# Tuning an antibody Fv against a helical DUF342 domain-containing protein

The target, a DUF342 domain-containing protein from Actinomycetes: MDDAEIREQLKELEAELARLRASAADIRREIGERWDAPTDAAEIAMVITNAEQQESLIETLEARRERLLQKLGSS

The starting Fv: VH: QVQLQESGPGLVKPSETLSLTCTVSGGSISDSKLEWTWIRQSPGKGLEWIGHILDSGRTYYNPSLKSRLTISIDTSKTQFSLKLSSVTAADTAIYYCVRLNIDDVEDIWGQGTMVTVSS VL: DIQMTQSPSSLSASVGDRVTITCQASQDVYLLLNWYQQKPGKAPKLLIYDATSLQTGVPSRFSGSGSGTDFTFTISSLQPEDIATYFCQHWIHRSLAFGGGTKVEIK

In silico complex, binder last:
């Protein structure tokens, strides 16, 4: 994969990360709002699980981004 | 160089528990980026992920198997294991142990071991 | 739970032909889609990771493209040693699923 392909893939990945980070922040804000009001414990647990999945995905994609950056550094 | 080897009975009776061990040689099992994985392959279902275990003991299971499944790790013996209870003929497959690396997308596969569920 | 639909299930081609295999995920898997090669009696071998990246030591005639839900694997010029079954695989949310496989044969 040449540098132009790597840079295009980085651009797409960084756009996805920005979107996912915003979504994860929104989910965490929702958890805070439900914590301050009466709500079903099962509903809170599902929202927390969704947040954890999004955060785990972000961690994975950040690792992939770092690998792509290292490929540019070694060219 | 890291090598993985499956061991355990090749024949299991229906309703009993399938039990396999993966022995890891040539490296440490204590690395939080590694996922110690079981995958099986059968003519009917192809390649099917069973589950992962981390060096911390945390597990991730295929939902279709979760109710019958236990994966465990023994870092002092450099081994991880699979127990699948209440087996049927549908559990007949080649079972692989696999080391996956979340950061480097590197995998190391065992040779596979055939397990037959039959009376 | 993410389903992987792989097409075709089998194909026959001549040496030198361009071979194309597709994989569709039921949900967005981003770039987290790998391609494996399996020869009879052997464990699967990783060829392509993260949709487009060649694994170390893999010949350049193998390539992958796509992101999101639609992915393509290509052998630009089929060789006799490429007779195998090919699988797509996602690794998202710490879980895996494989496609049903594509058996590639020489005419």

The site is a helical face, with target L20, L57, T60 and L61 lying between E16 and R19 on one side and R64, R67 and K71 on the other. Numbering is sequential along each chain, with no antibody scheme. All structures and binding effects here are computed, not measured. Each round modifies the current lead and is compared with it; mutations carry forward only when the variant takes the lead.

## CDR-L1 and its surroundings

Round 1 makes light-chain Y30S and S53L. Y30, in CDR-L1, lies against target E16, L20, L57 and L61, while S53, in CDR-L2, hydrogen-bonds to target K71. The variant is a better predicted binder and becomes the current lead. The pose shifts: S30 hydrogen-bonds to target E16, L53 meets Q9, and light-chain D28 trades an awkward proximity to E16 for a salt bridge with R19. Removing the ring may let the loop settle.

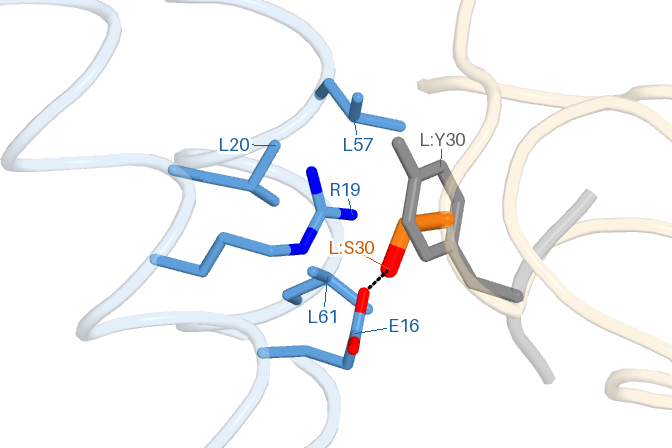
Light-chain Y30S near target E16, R19, L20, L57 and L61, with the old side chain gray, the new one orange and the target blue. In every panel, a dashed line is a polar contact in that particular model; the text follows the consensus of the predictions, so the two can differ.

Round 2 combines heavy-chain K33Y with light-chain L31I. K33, in CDR-H1, sits near the like-charged target R67, and L31 touches target E16. The pair is predicted to strengthen binding and takes the lead. Y33 finds no steady partner, while I31 keeps E16 and adds L61. Relieved repulsion, snugger packing or both could be responsible.

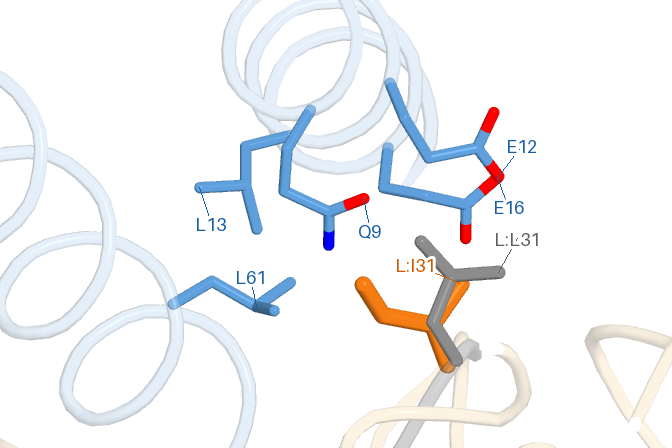
Light-chain L31I beside target L13, E16 and L61.

Round 3 tries light-chain L32F and Y49F. L32 rests on target L57, T60 and L61; framework Y49 only grazes target M1. This is predicted to be severely damaging. No reliable pose emerges, but L32's central location suggests that a ring there may crowd the helix.

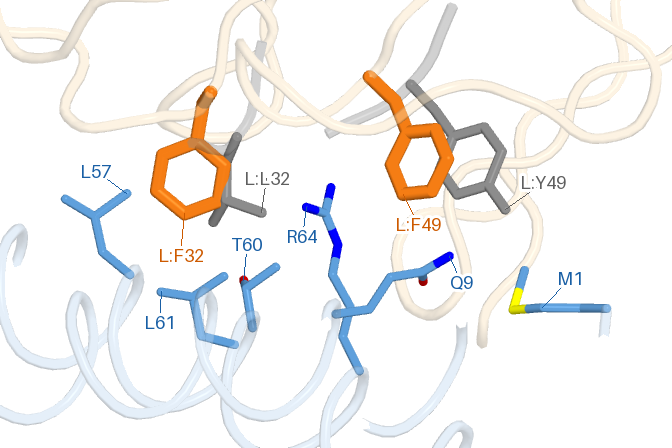
Light-chain L32F and Y49F with target M1, L57, T60 and L61.

In round 4, light-chain D28E lengthens the salt-bridge partner of target R19, and light-chain H93N replaces a CDR-L3 residue that brushes target S56, E59 and T60. The variant is far inferior by the score. E28 keeps the bridge and N93 contacts S56, yet heavy-chain I102 and V105 lose their hold on target R64, and I102 also leaves T60. The changes may tilt the Fv away from the helix.

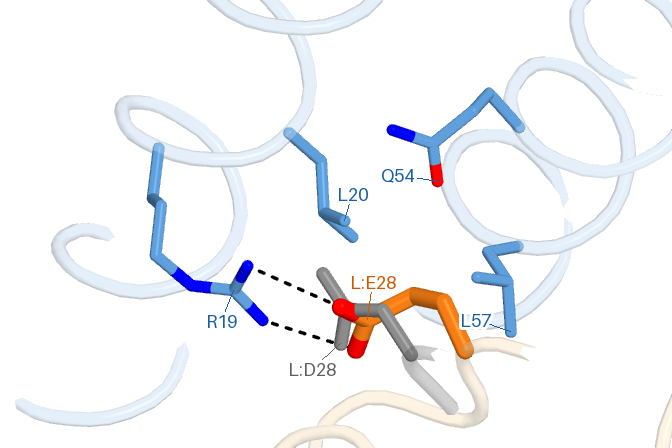
Light-chain D28E near target R19, L20, Q54 and L57.

## The acids facing R64 and R67

Round 5 brings heavy-chain D104N and light-chain D50I. D104, in CDR-H3, forms salt bridges with target R67 and K71, and D50, in CDR-L2, pairs with target R64. The result is a much poorer predicted binder that cannot be placed with confidence. Stripping negative charge from opposite this basic patch is the likely cause, though the two losses cannot be separated.

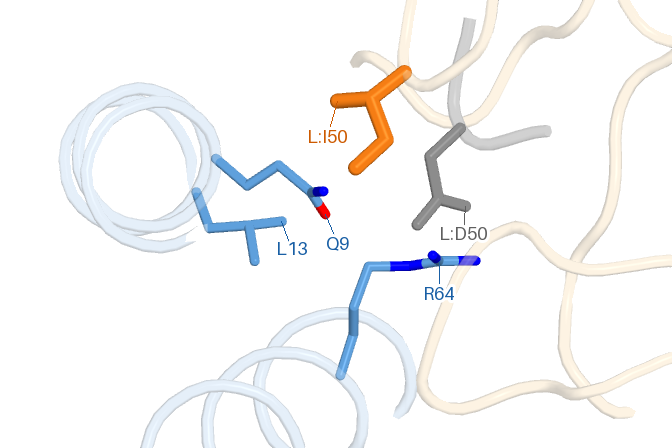
Light-chain D50I with target Q9, L13 and R64.

## The light chain along the leucine patch

Round 6 pairs light-chain S30M with H90M. S30 hydrogen-bonds to target E16, while H90, in CDR-L3, skims target Q53 and L57. Predicted binding weakens sharply, and the pose becomes uncertain. Methionine lacks serine's hydroxyl and needs more room, although H90M could also disturb its own loop.

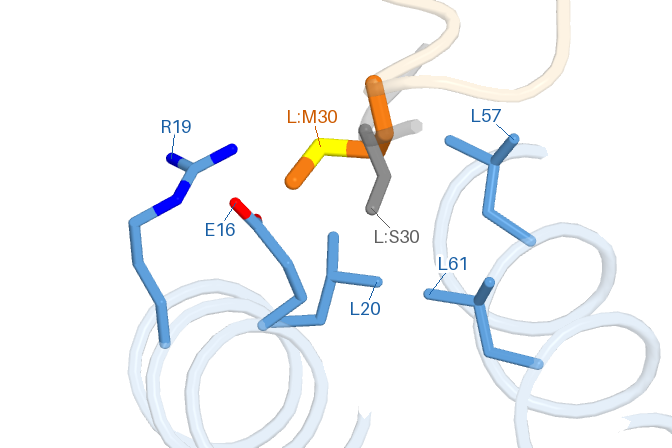
Light-chain S30M among target E16, R19, L20 and L57.

Light-chain I31Y and L32Y make up round 7. I31 contacts target E16 and L61, and L32 covers L57, T60 and L61. By the score, this variant is greatly inferior, with no dependable pose. As in round 3, an aromatic ring may be too bulky where an aliphatic side chain fits.

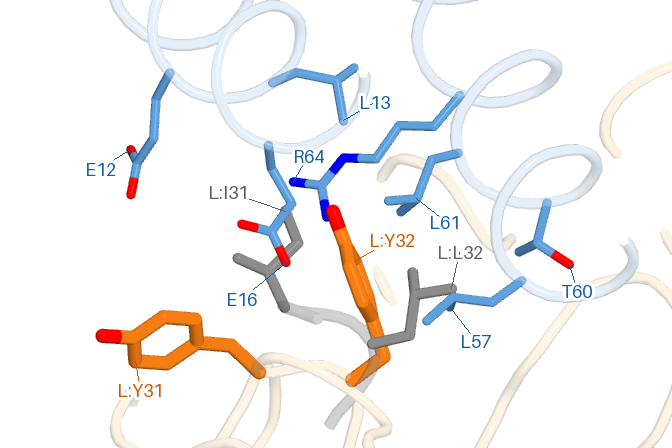
Light-chain I31Y and L32Y facing target E16, L57, T60 and L61.

Round 8 restores the starting residues through light-chain S30Y and I31L, replacing the serine bonded to target E16 and the isoleucine against E16 and L61. The reversal is predicted to be highly damaging and yields no trustworthy pose. Since light-chain L53 and heavy-chain Y33 remain, the CDR-L1 changes appear to matter, at least as a pair.

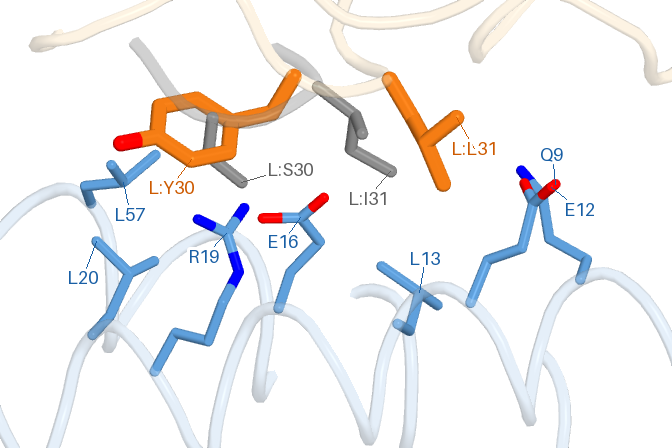
Light-chain S30Y and I31L near target L13, E16, L20 and L57.

Round 9 introduces light-chain V29L and D50K. V29 has only slight contact with target L57, and D50 pairs with target R64. The variant is a far poorer predicted binder. L29 stays marginal, while K50 hydrogen-bonds to target Q9 but puts positive charge beside R64. Heavy-chain D104 also loses target R67, which D103 picks up. Charge reversal is the most plausible culprit.

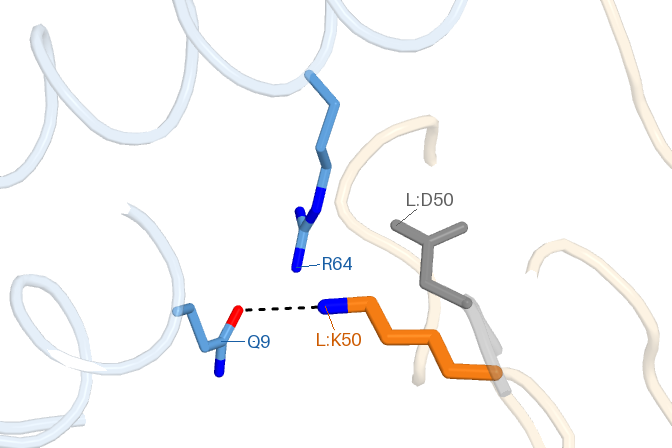
Light-chain D50K with target Q9 and R64.

Round 10 tests light-chain V29I, at that slight contact with target L57, and R94K, where a CDR-L3 arginine leans on target S56. Both together are predicted to be tolerated, with little change, so the lead stands. I29 still just brushes L57, and K94 touches S56 more lightly. These conservative swaps probably disturb little.

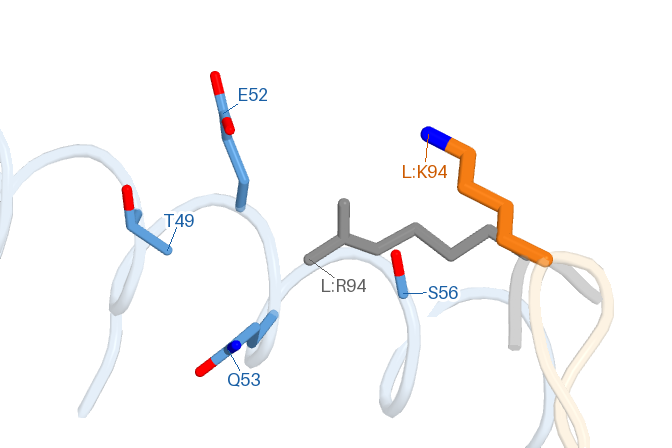
Light-chain R94K near target T49, E52, Q53 and S56.

Round 11 makes light-chain V29G and I92E. V29 grazes target L57, while I92 skims Q53, S56, L57 and T60. The pair is predicted to weaken binding greatly, and no convincing pose is found. Glycine may loosen CDR-L1, and glutamate may sit poorly beside a leucine.

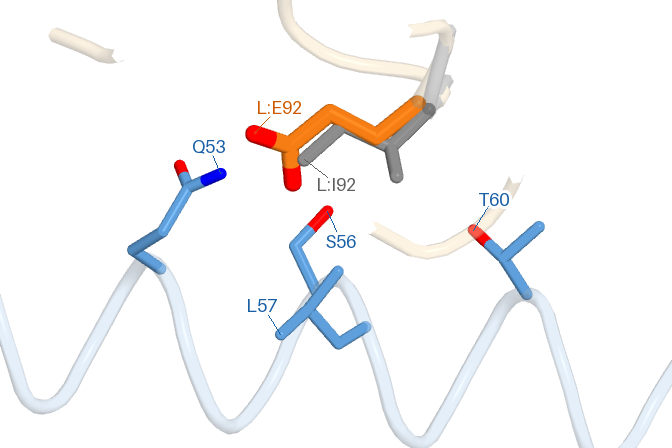
Light-chain I92E, overlaid on the earlier design's pose, with target Q53, S56, L57 and T60.

In round 12, light-chain I31K and L53S replace the residues touching target E16 and L61, and M1 and Q9, respectively. The variant is inferior by the score. Neither new side chain holds a steady contact, so lysine gains no salt bridge with the nearby E16. Lost nonpolar packing is a reasonable explanation.

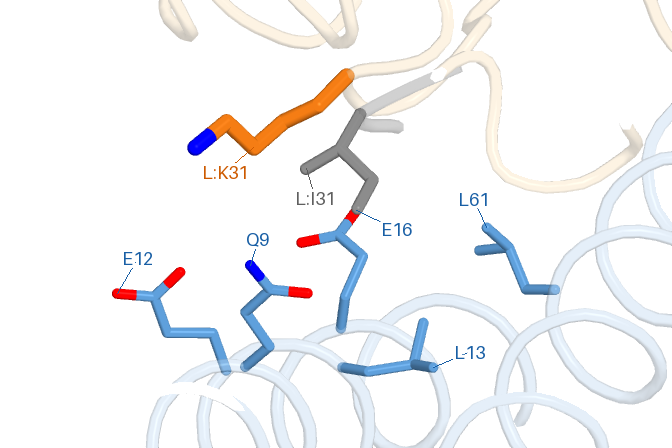
Light-chain I31K beside target E12, E16 and L61.

## CDR-H3 and the rim of the site

Round 13 combines heavy-chain D103A with light-chain H93E. D103 only brushes target A63, R64 and R67, and H93 is similarly loose against S56, E59 and T60. The combination is predicted to be advantageous and becomes the current lead. A103 nestles against A63 and R67, while E93 just grazes T60. Heavy-chain D31 gains a salt bridge with R67, and heavy-chain Y33 now contacts A63 and hydrogen-bonds to E66. Trimming an unpaired acid may let the heavy chain approach, though H93E could contribute.

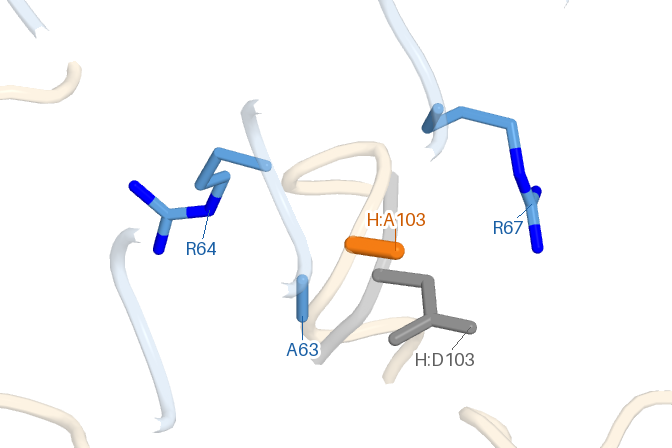
Heavy-chain D103A with target A63, R64 and R67.

Round 14 tries heavy-chain I102F and light-chain S30L. I102 rests on target T60 and makes a backbone hydrogen bond to R64; S30 bonds to target E16 and now touches L20. This is a much poorer predicted binder, without a reliable pose. Either enlargement could crowd the interface, and position 30 again seems to prefer a small residue.

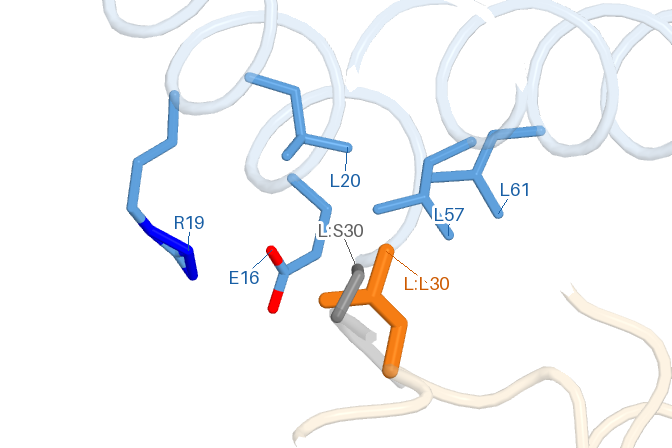
Light-chain S30L among target E16, R19, L20 and L57.

Round 15 applies light-chain D28N and D50M to the acids paired with target R19 and R64. The predicted damage is large. N28 merely brushes target L20, Q54 and L57, and M50 skims L13 and R64. Such faint contacts probably cannot replace the salt bridges.

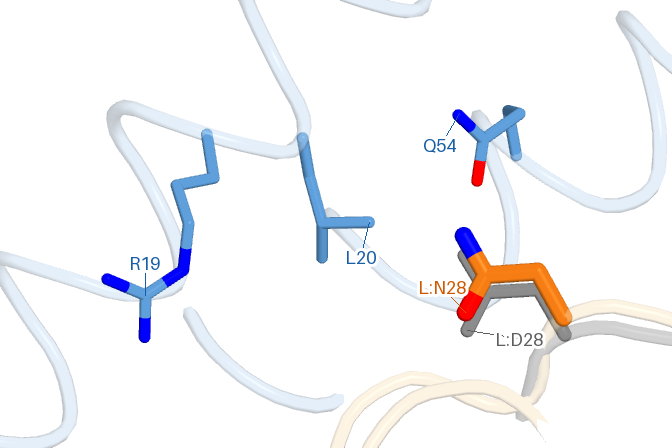
Light-chain D28N near target R19, L20 and Q54.

Round 16 makes light-chain E93K and R94K, where E93 grazes target T60 and R94 leans on S56. Predicted binding is about unchanged, and the lead stays. K93 makes a backbone hydrogen bond to T60, and K94 keeps S56. Position 93 apparently accepts either charge, hinting that D103A mattered more in round 13.

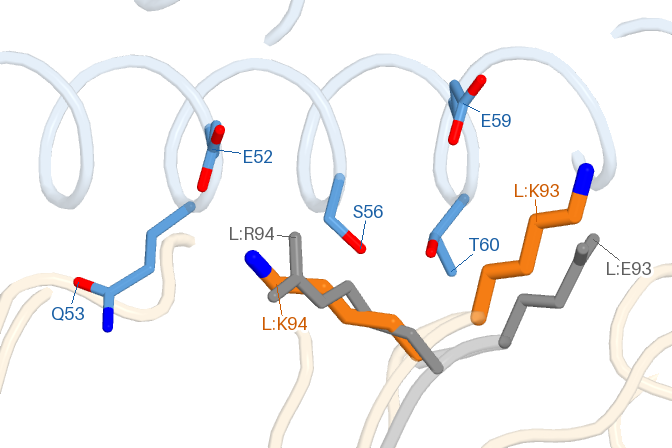
Light-chain E93K and R94K with target S56, E59 and T60.

## CDR-H1 along the helix

Round 17 pairs heavy-chain Y33R with light-chain H90P. Y33 lies along target A63, E66 and R67, hydrogen-bonding to E66, while H90 skims Q53 and L57. The variant is far inferior by the score. R33 brings positive charge back beside R67, heavy-chain D31 loses its bridge there, and P90 has no steady contact. Repulsion is a likely factor, and proline may also distort CDR-L3.

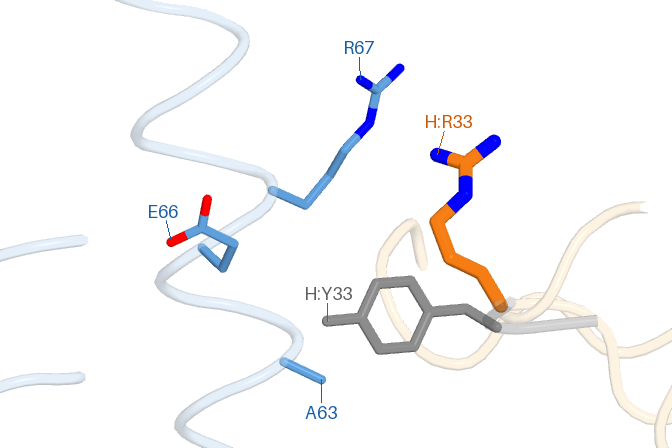
Heavy-chain Y33R facing target A63, E66 and R67.

Round 18 makes heavy-chain D31Q and V105Y. D31 pairs with target R67, and V105 sits against R64. These mutations are predicted to weaken binding substantially. Q31 has no lasting contact, and although Y105 still touches R64, heavy-chain I102 loses its backbone hydrogen bond to that arginine. Lost charge, added bulk or both may be to blame.

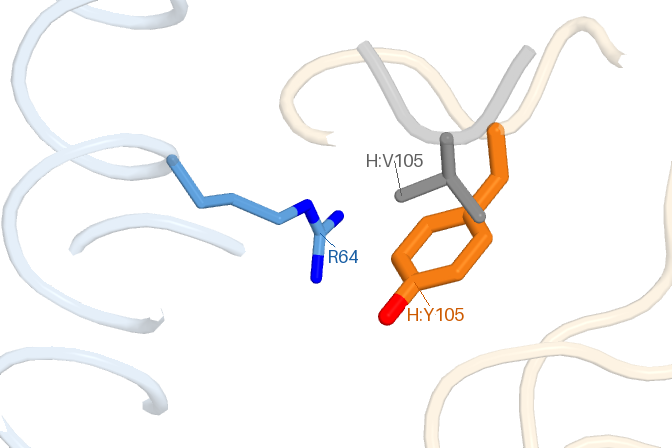
Heavy-chain V105Y beside target R64.

## The whole interface

The best design overall comes from round 13, carrying heavy-chain K33Y and D103A and light-chain Y30S, L31I, S53L and H93E. It is a far better predicted binder than the start, with a moderately confident modelled interface.

Its sequence: VH: QVQLQESGPGLVKPSETLSLTCTVSGGSISDSYLEWTWIRQSPGKGLEWIGHILDSGRTYYNPSLKSRLTISIDTSKTQFSLKLSSVTAADTAIYYCVRLNIADVEDIWGQGTMVTVSS VL: DIQMTQSPSSLSASVGDRVTITCQASQDVSILLNWYQQKPGKAPKLLIYDATLLQTGVPSRFSGSGSGTDFTFTISSLQPEDIATYFCQHWIERSLAFGGGTKVEIK

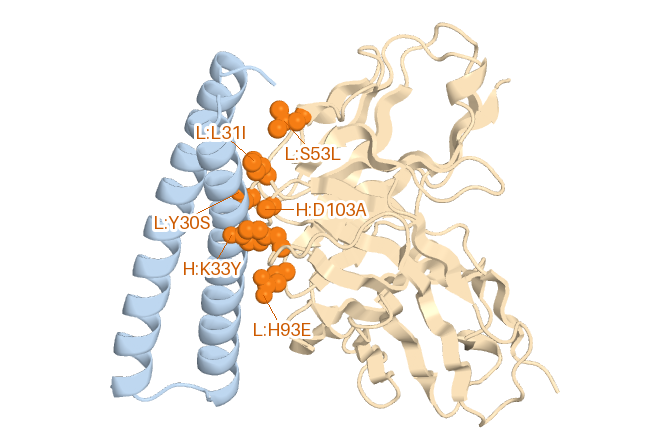
The final complex, with the target pale blue, the binder pale orange and side chains that differ from the start as orange spheres.

Every round changes two residues, so individual preferences remain inferences. The predictions favor acids facing the target's arginines: light-chain D28 for R19, light-chain D50 for R64, and heavy-chain D31 and D104 for R67. Between them, they favor aliphatic side chains, with light-chain I31 and L32 covering target L57, T60 and L61, and heavy-chain I102 and V105 meeting T60 and R64. Small residues suit light-chain 30, where serine bonds to target E16, and heavy-chain 103, against target A63. Tyrosine suits heavy-chain 33, reaching target E66.

Light-chain 93 and 94 appear to allow some latitude. The predictions argue against extra bulk at light-chain 30 to 32, removal of the paired acids, and positive charge beside target R64 or R67.